Tuning a minibinder against V-type proton ATPase subunit E

The target is V-type proton ATPase subunit E from Eubacteriales, possibly just one domain of it: MSGAEKIQAKILEEARAVAEANLNRAKEEAANMIKAATEEAEAKKKQIIEKAELEAAEIKKRIISIAELEARKQKLKAKQEVVDEAFDLALKKLINLPDDEYQSVLTKMISFCVKTGNEEILLSSRDKQRLSPGFLDDLNKALQQKGMPANLKISDETRDITGGFILKSGDVEINNSFEAIIRMNRDDIEPEVIKSLF

The starting design is a 90-residue minibinder: GRDDDDDDDDDDDDDDDDDEEERRRRRLDRIAAAFIYYLPFHLWIENQASRGNPELRERVKEYAPKTLDAVRQGNDDEARRLFREFMDEV

Folding the sequences together gives this model.
């Protein structure tokens, strides 16, 4: 091998070594870039999944809370409807008492409410038709026994009430219909109805 | 603990809905019958008694607890008897 051939071989060997070092550096930089991108992608993936899981948990809690509230509302409504049915049924039973018993109840109630003995009694059309001929006389007799004037009369007018009566004195009317009595006392009655039913 | 009350616990009772509904309807009818005679009239008469009739007030005090107990039991026959007795005394 000539001296010139040894110098060429050395230059080529050094150039290949530099080329290999440059290639290895480029491969290392490329591998580092891929690794960094992969780690960033996995971190973003994890964040997206965690956010979705948190949002799903929040939505689930809200749906359950709304369903629980609606269930409580439905149960309360059902209890109130049963209570209303009990009151309606009681009104129906009351107005369908035997005529003698019904009239006895009205006589006592009116006698407790009369102040002057000159009041006018307003009834439903149904109740006017079912009263016995002696009803007014019996009522005025009861007032006489209490030492009161006994000049009650039953009005020619009727009222749209389920049952009971309205007392009229001059321009003043006092509503003692059965439905008004129940309505006025509902807050006292309803808890006892609920306790008896549930 | 009243979770073992089997009359009106609606939360988990779906095993025998027809029988439970029939029991509820019978209870409803008894309670409504008892209310015919006593709770509205008793409260209405009590309101009238507070307007200066002490004898009526004493009769209400005597009969109201017994009448309420009969209503709570769904015993319309007892409630009716008590009401008739009360009305005869006043």
């Amino acid at each position: 091998m000539s001296g010139a051939e040894k110098i060429q071989a050395k230059i080529l060997e050094e150039a290949r070594a530099v080329a290999e070092a440059n290639l290895n550096r480029a491969k290392e930089e490329a591998a580092n870039m891929i690794k960094a991108a992969t780690e960033e992608a996995e971190a973003k993936k994890k964040q997206i999944i965690e956010k979705a899981e948190l949002e799903a948990a929040e939505i689930k809690k809200r749906i359950i809370s709304i369903a629980e509230l609606e269930a409580r509302k439905q149960k309360l409504k059902a209890k109130q409807e049963v209570v209303d049915e009990a009151f309606d049924l009681a009104l129906k039973k009351l107005i369908n008492l035997p005529d003698d018993e019904y009239q006895s109840v009205l006589t006592k109630m009116i006698s407790f409410c009369v102040k002057t003995g000159n009041e006018e009694i307003l009834l439903s059309s149904r109740d006017k038709q079912r009263l016995s001929p002696g009803f007014l006389d019996d009522l005025n007799k009861a007032l006489q026994q209490k030492g009161m004037p006994a000049n009650l009369k039953i009005s020619d007018e009727t009222r749209d009430i389920t049952g009971g009566f309205i007392l009229k004195s001059g321009d003043v009317e006092i509503n003692n219909s059965f439905e008004a009595i129940i309505r006025m006392n509902r807050d006292d009655i309803e808890p006892e109805v609920i306790k008896s039913l549930f | 603990g009243r979770d073992d009350d089997d009359d009106d616990d609606d939360d988990d009772d779906d095993d025998d809905d027809d029988d439970e509904e029939e029991r509820r309807r019978r209870r409803l009818d008894r309670i409504a019958a008892a209310f015919i005679y006593y709770l509205p009239f008793h409260l209405w008469i009590e309101n009238q008694a507070s307007r200066g009739n002490p004898e009526l007030r004493e009769r209400v005090k005597e009969y109201a607890p017994k009448t309420l107990d009969a209503v709570r039991q769904g015993n319309d026959d007892e409630a009716r008897r008590l009401f008739r007795e009360f009305m005869d005394e006043v």

The site is mostly helical. Target residues A86, F87, A90, L94, M109, F112, I189, V193 and L197 offer nonpolar surface, interspersed with charged ones such as K93, E101, D188 and E192. The binder lays its first helix across this surface, with support from its second and third. Every structure and binding outcome here comes from computation, not measurement. Each mutant is built from, and compared with, the best design so far, called the working design.

Mutant 1. F35I+D8P+Q48P leaves computed binding about level, so the starting design stays. In the binder's first helix, F35 lies against target I189 and V193. Isoleucine keeps V193 and trades I189 for A86, F87 and A90 as the pose shifts, exchanging one nonpolar patch for another. Neither proline makes steady contact with the target.

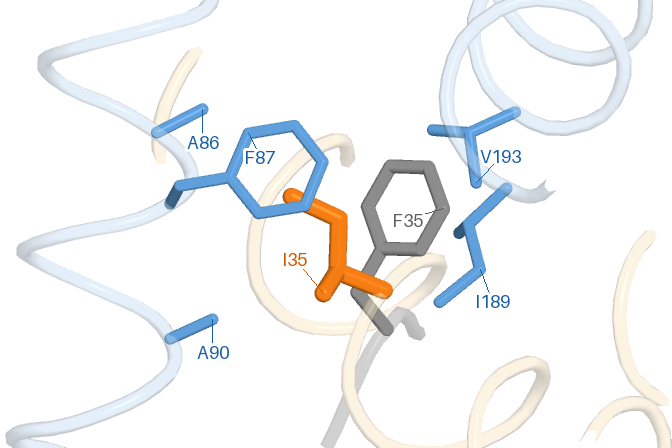
F35I beside target A86, F87, A90, I189 and V193, with the old side chain gray, the new one orange and target residues blue. These views use one predicted model apiece and draw its polar contacts as dashes; the description keeps to bonds found in a majority of the models.

Mutant 2. L43K+R80K+M87D is a poorer predicted binder and is dropped. Before the changes, binder L43 rests on target N185 and I189, R80 pairs with target E101, and M87 lies against target K108. The mutant has no reliable pose. Putting charges in place of two nonpolar contacts may be costly, but no single change can be blamed.

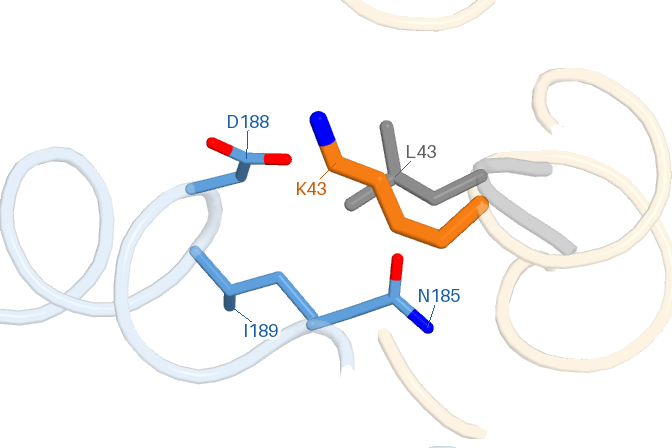
L43K with target N185, D188 and I189.

Mutant 3. With P40L, computed binding goes up, and this becomes the working design. The proline, in the binder's first helix, only grazes target I181 and I189, whereas leucine settles against target L94. The gain plausibly comes from that hydrophobic contact and from restoring a backbone hydrogen bond that proline cannot donate.

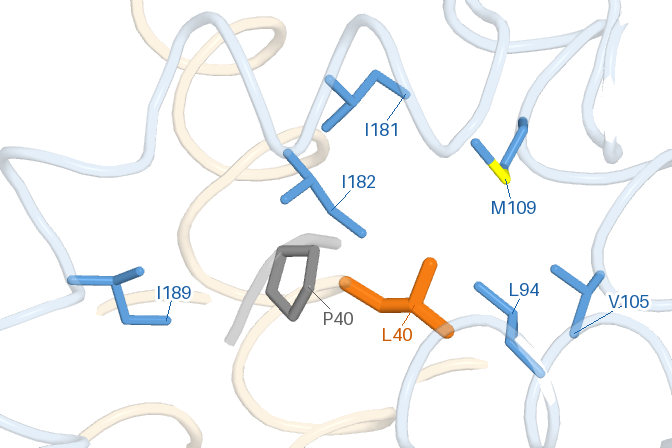
P40L among target L94, V105, M109, I181, I182 and I189.

Mutant 4. Y38R comes out behind in the prediction and is not kept. The first-helix tyrosine leans on target I189. Arginine gives this up for a salt bridge to target E192, and binder L68 loses its contact with that glutamate. An exposed ion pair seems a poor trade for the ring's packing.

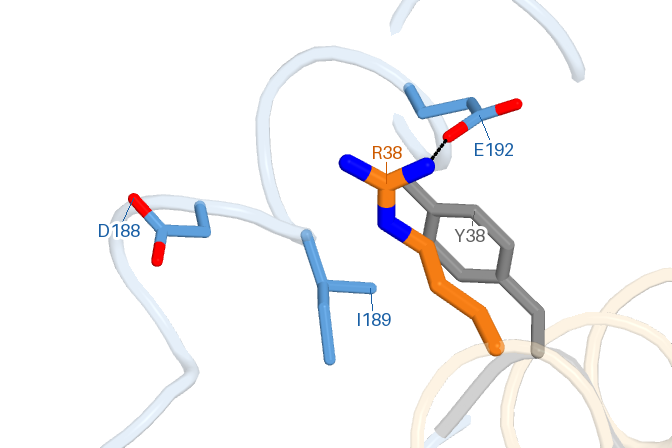
Y38R near target D188, I189 and E192.

Mutant 5. A49E sends computed binding sharply down, and the working design stands. The alanine sits in a binder loop with no steady target contact, and the mutant yields no trustworthy pose. The contacts do not explain this result.

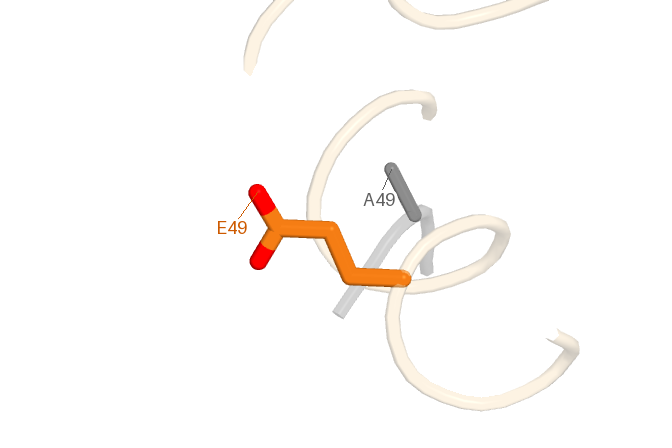
A49E, with no target residue near enough to draw.

Mutant 6. Y38E is a much poorer predicted binder and is discarded. Glutamate still touches target I189, as tyrosine does, but also lies against target E192, where like charges probably repel. The contact between binder L40 and target L94 disappears too. With either charge faring worse, a neutral ring appears to suit position 38.

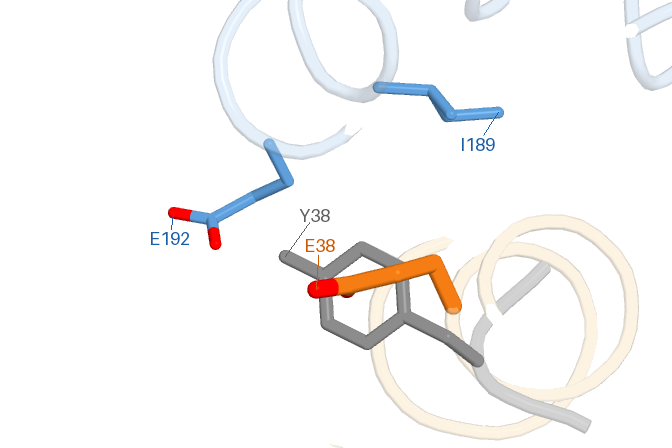
Y38E next to target I189 and E192.

Mutant 7. F35L+I36R+L68K comes out far ahead in the prediction and becomes the working design, with P40L retained. Leucine at 35 keeps target I189 and V193, leaves E192 and adds F87 and A90, spanning two nonpolar patches. Arginine at 36 still lies along target K93 and L94, and gives up A90 while hydrogen-bonding to the K93 backbone. In the second helix, L68 merely rests on target E192, whereas lysine also reaches I189 and forms a salt bridge with D188, a natural fit for this acidic spot. Binder Y38 and H42 gain hydrogen bonds to target D188 and N185, respectively. The three changes share the credit, since none is tested alone.

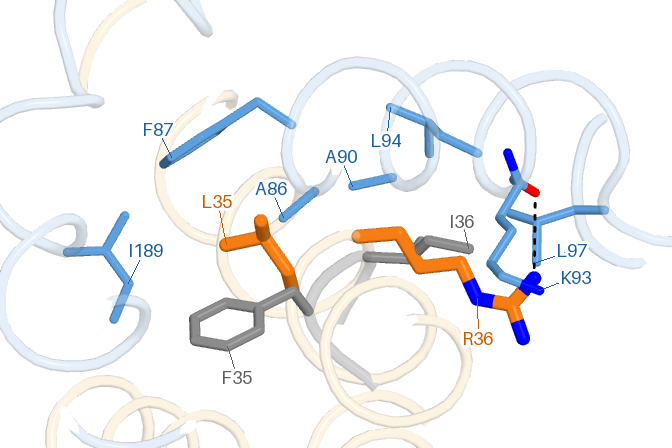
F35L and I36R with target A86, F87, A90, K93, L94, L97 and I189.

Mutant 8. W44F makes no real difference to computed binding, so tryptophan stays. At the far end of the binder's first helix, W44 covers target K108, M109 and F112. Phenylalanine holds the first two and loses F112, which suggests a smaller aromatic ring is enough.

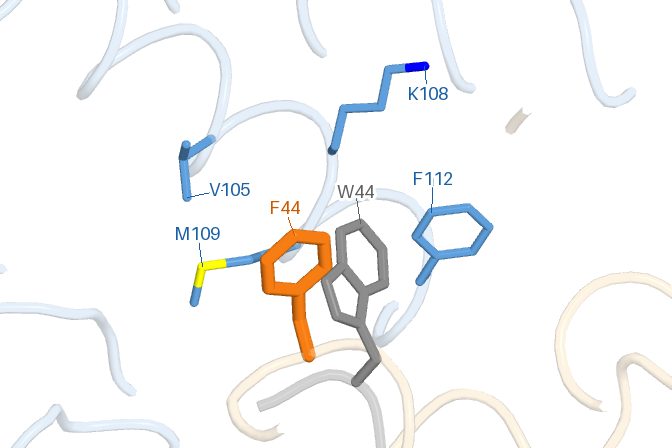
W44F beside target V105, K108, M109 and F112.

Mutant 9. I31A ties with the working design in the prediction and is not adopted. The first-helix isoleucine touches target V193, S196 and L197, while alanine reaches only L197. Binder V71 picks up target E192 and V193, perhaps making up for the lost bulk.

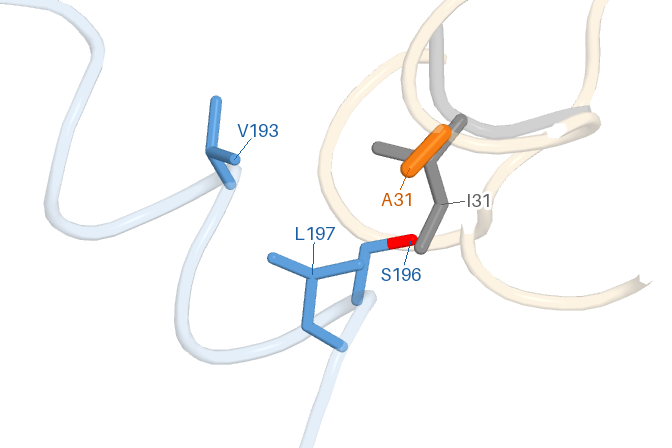
I31A with target V193, S196 and L197.

Mutant 10. Q48P leaves computed binding essentially unchanged and is set aside. Neither side chain at this binder loop position engages the target steadily, which may be why proline is tolerated here, as it is in mutant 1.

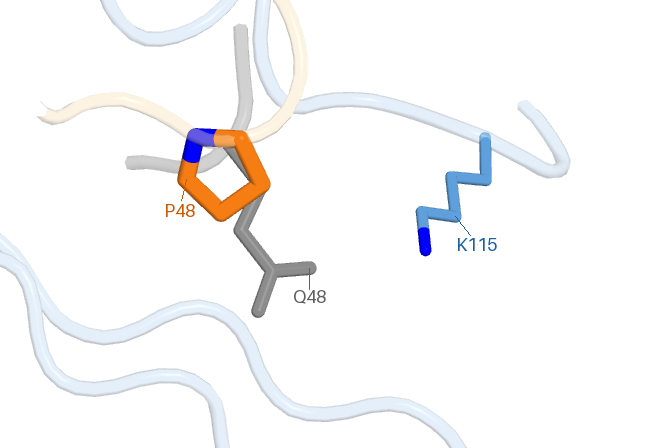
Q48P near target K115.

Mutant 11. For D29V+R36Y+E46I, computed binding goes down steeply, and none of these first-helix changes is kept. Valine forfeits the salt bridge from binder D29 to target K93. Tyrosine at 36 covers more surface, adding target A90 and L97, but lacks arginine's hydrogen bond to the K93 backbone. Isoleucine at 46 loses touch with target M184. Extra packing does not seem to replace the polar hold on K93, though the effects cannot be separated.

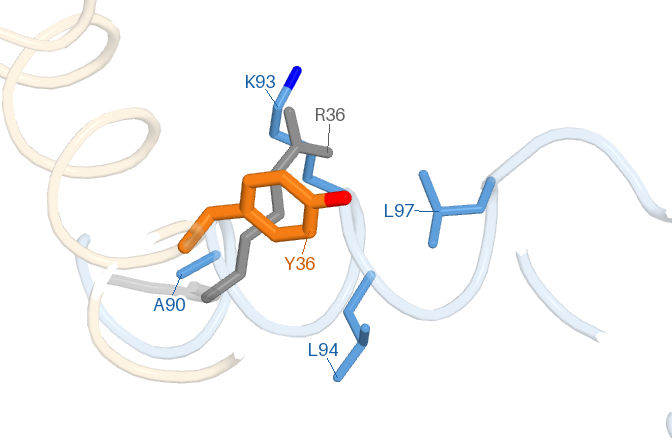
R36Y against target A90, K93, L94 and L97.

Mutant 12. A34M+Y38R+A49E falls behind in the prediction and is dropped. Binder positions 34 and 49 make no steady target contact before or after. Arginine at 38 keeps target I189 but swaps tyrosine's hydrogen bond to D188 for a salt bridge to E192, and binder K68 likewise switches from D188 to E192. Given mutant 4, Y38R is the likeliest cause.

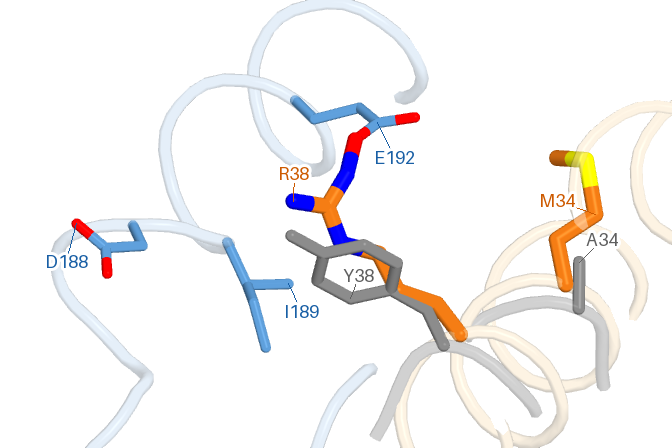
Y38R and A34M, with target D188, I189 and E192.

Mutant 13. A32I+L40W+N47A is a far poorer predicted binder, so the working design stays. All three changes lie in the first helix. Isoleucine at 32 adds target A86 to the alanine's contacts, and tryptophan at 40 extends beyond target L94 to L97, Y102, V105 and F178. Alanine at 47 only brushes target C113, on which asparagine rests. The salt bridge from binder D29 to target K93 is also lost. The larger side chains may wedge the helix out of its best position.

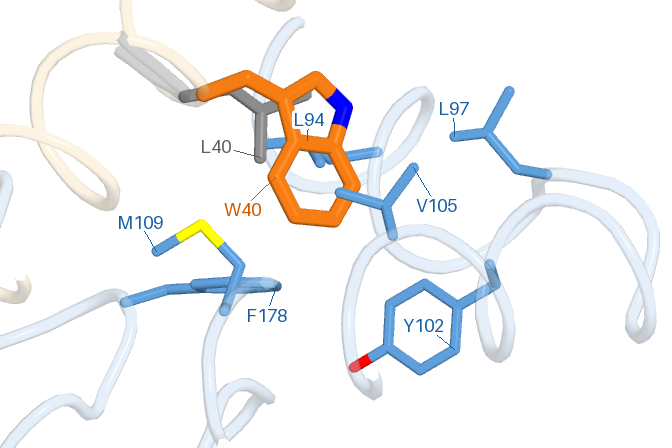
L40W among target L94, L97, Y102, V105, M109 and F178.

Mutant 14. A49E, now on the working design from mutant 7, leaves computed binding about the same and is not kept. The loop position again makes no steady target contact, though binder V90 loses target F112. The contrast with mutant 5 suggests that a change's effect can depend on the rest of the design.

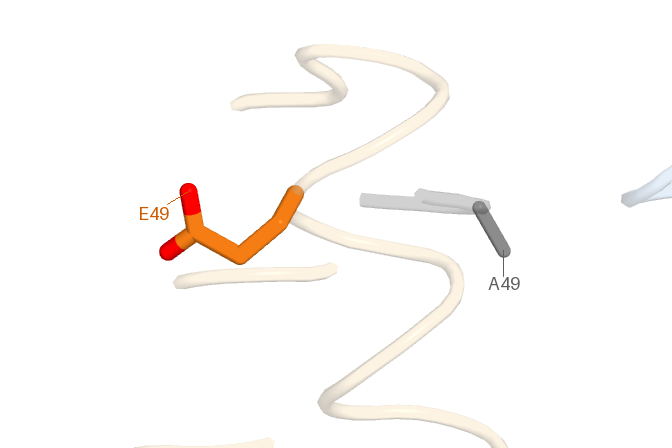
A49E, with the old binder laid onto the new pose and no target residue close enough to draw.

Mutant 15. R27L+D29L+Y37M comes out far behind in the prediction and is discarded. In the first helix, R27 hydrogen-bonds to target S196, D29 pairs with target K93, and Y37 hydrogen-bonds to target E101. The leucines at 27 and 29 instead touch target L197 and L89, respectively, and methionine finds no steady partner. Binder R36 also loses its bond to the K93 backbone. Together, these polar links appear to be worth more than the nonpolar contacts replacing them.

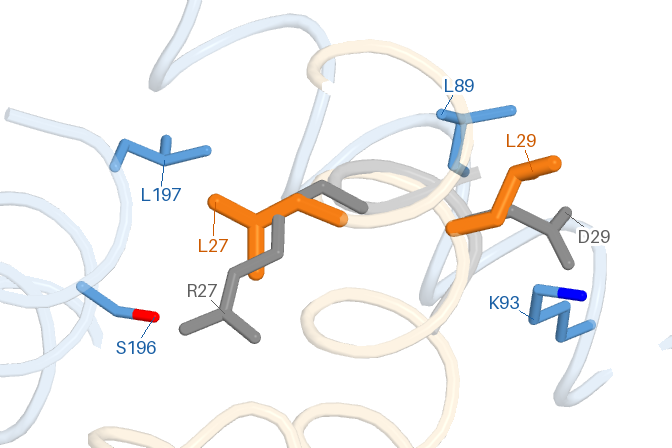
R27L and D29L with target L89, K93, S196 and L197.

The best design is mutant 7, carrying F35L+I36R+P40L+L68K. It is a far better predicted binder than the start, with a confidently modelled interface: GRDDDDDDDDDDDDDDDDDEEERRRRRLDRIAAALRYYLLFHLWIENQASRGNPELRERVKEYAPKTKDAVRQGNDDEARRLFREFMDEV

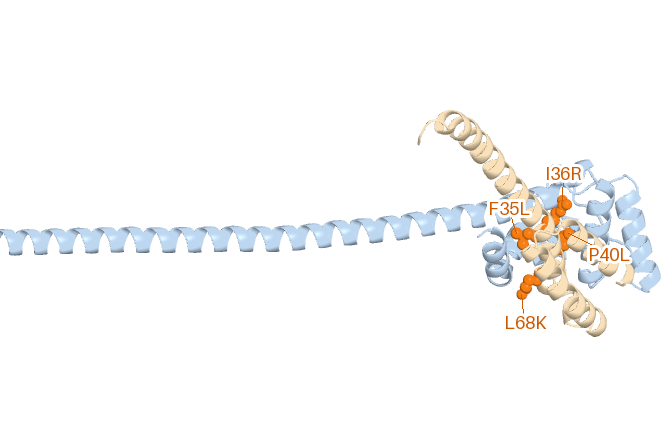
The final complex, with the target pale blue, the binder pale orange and side chains that differ from the start as orange spheres.

For this target, the predictions favor a helix with moderately sized hydrophobic side chains at its center: leucine at binder position 35 between target F87, A90, I189 and V193, and leucine at 40 on target L94. An aromatic ring at 44 covers target M109, while positions 31 and 48 are forgiving.

Around that core, the favored design has matched polar partners: D29 and R36 for target K93, R27 for target S196, Y37 for target E101, and Y38 and K68 for target D188. Most of these are tested only in combination. The predictions argue against proline at 40, either charge at 38, added bulk at 32 and 40 together, and trading polar links for hydrophobic ones. Touching more of the target does not by itself raise computed binding.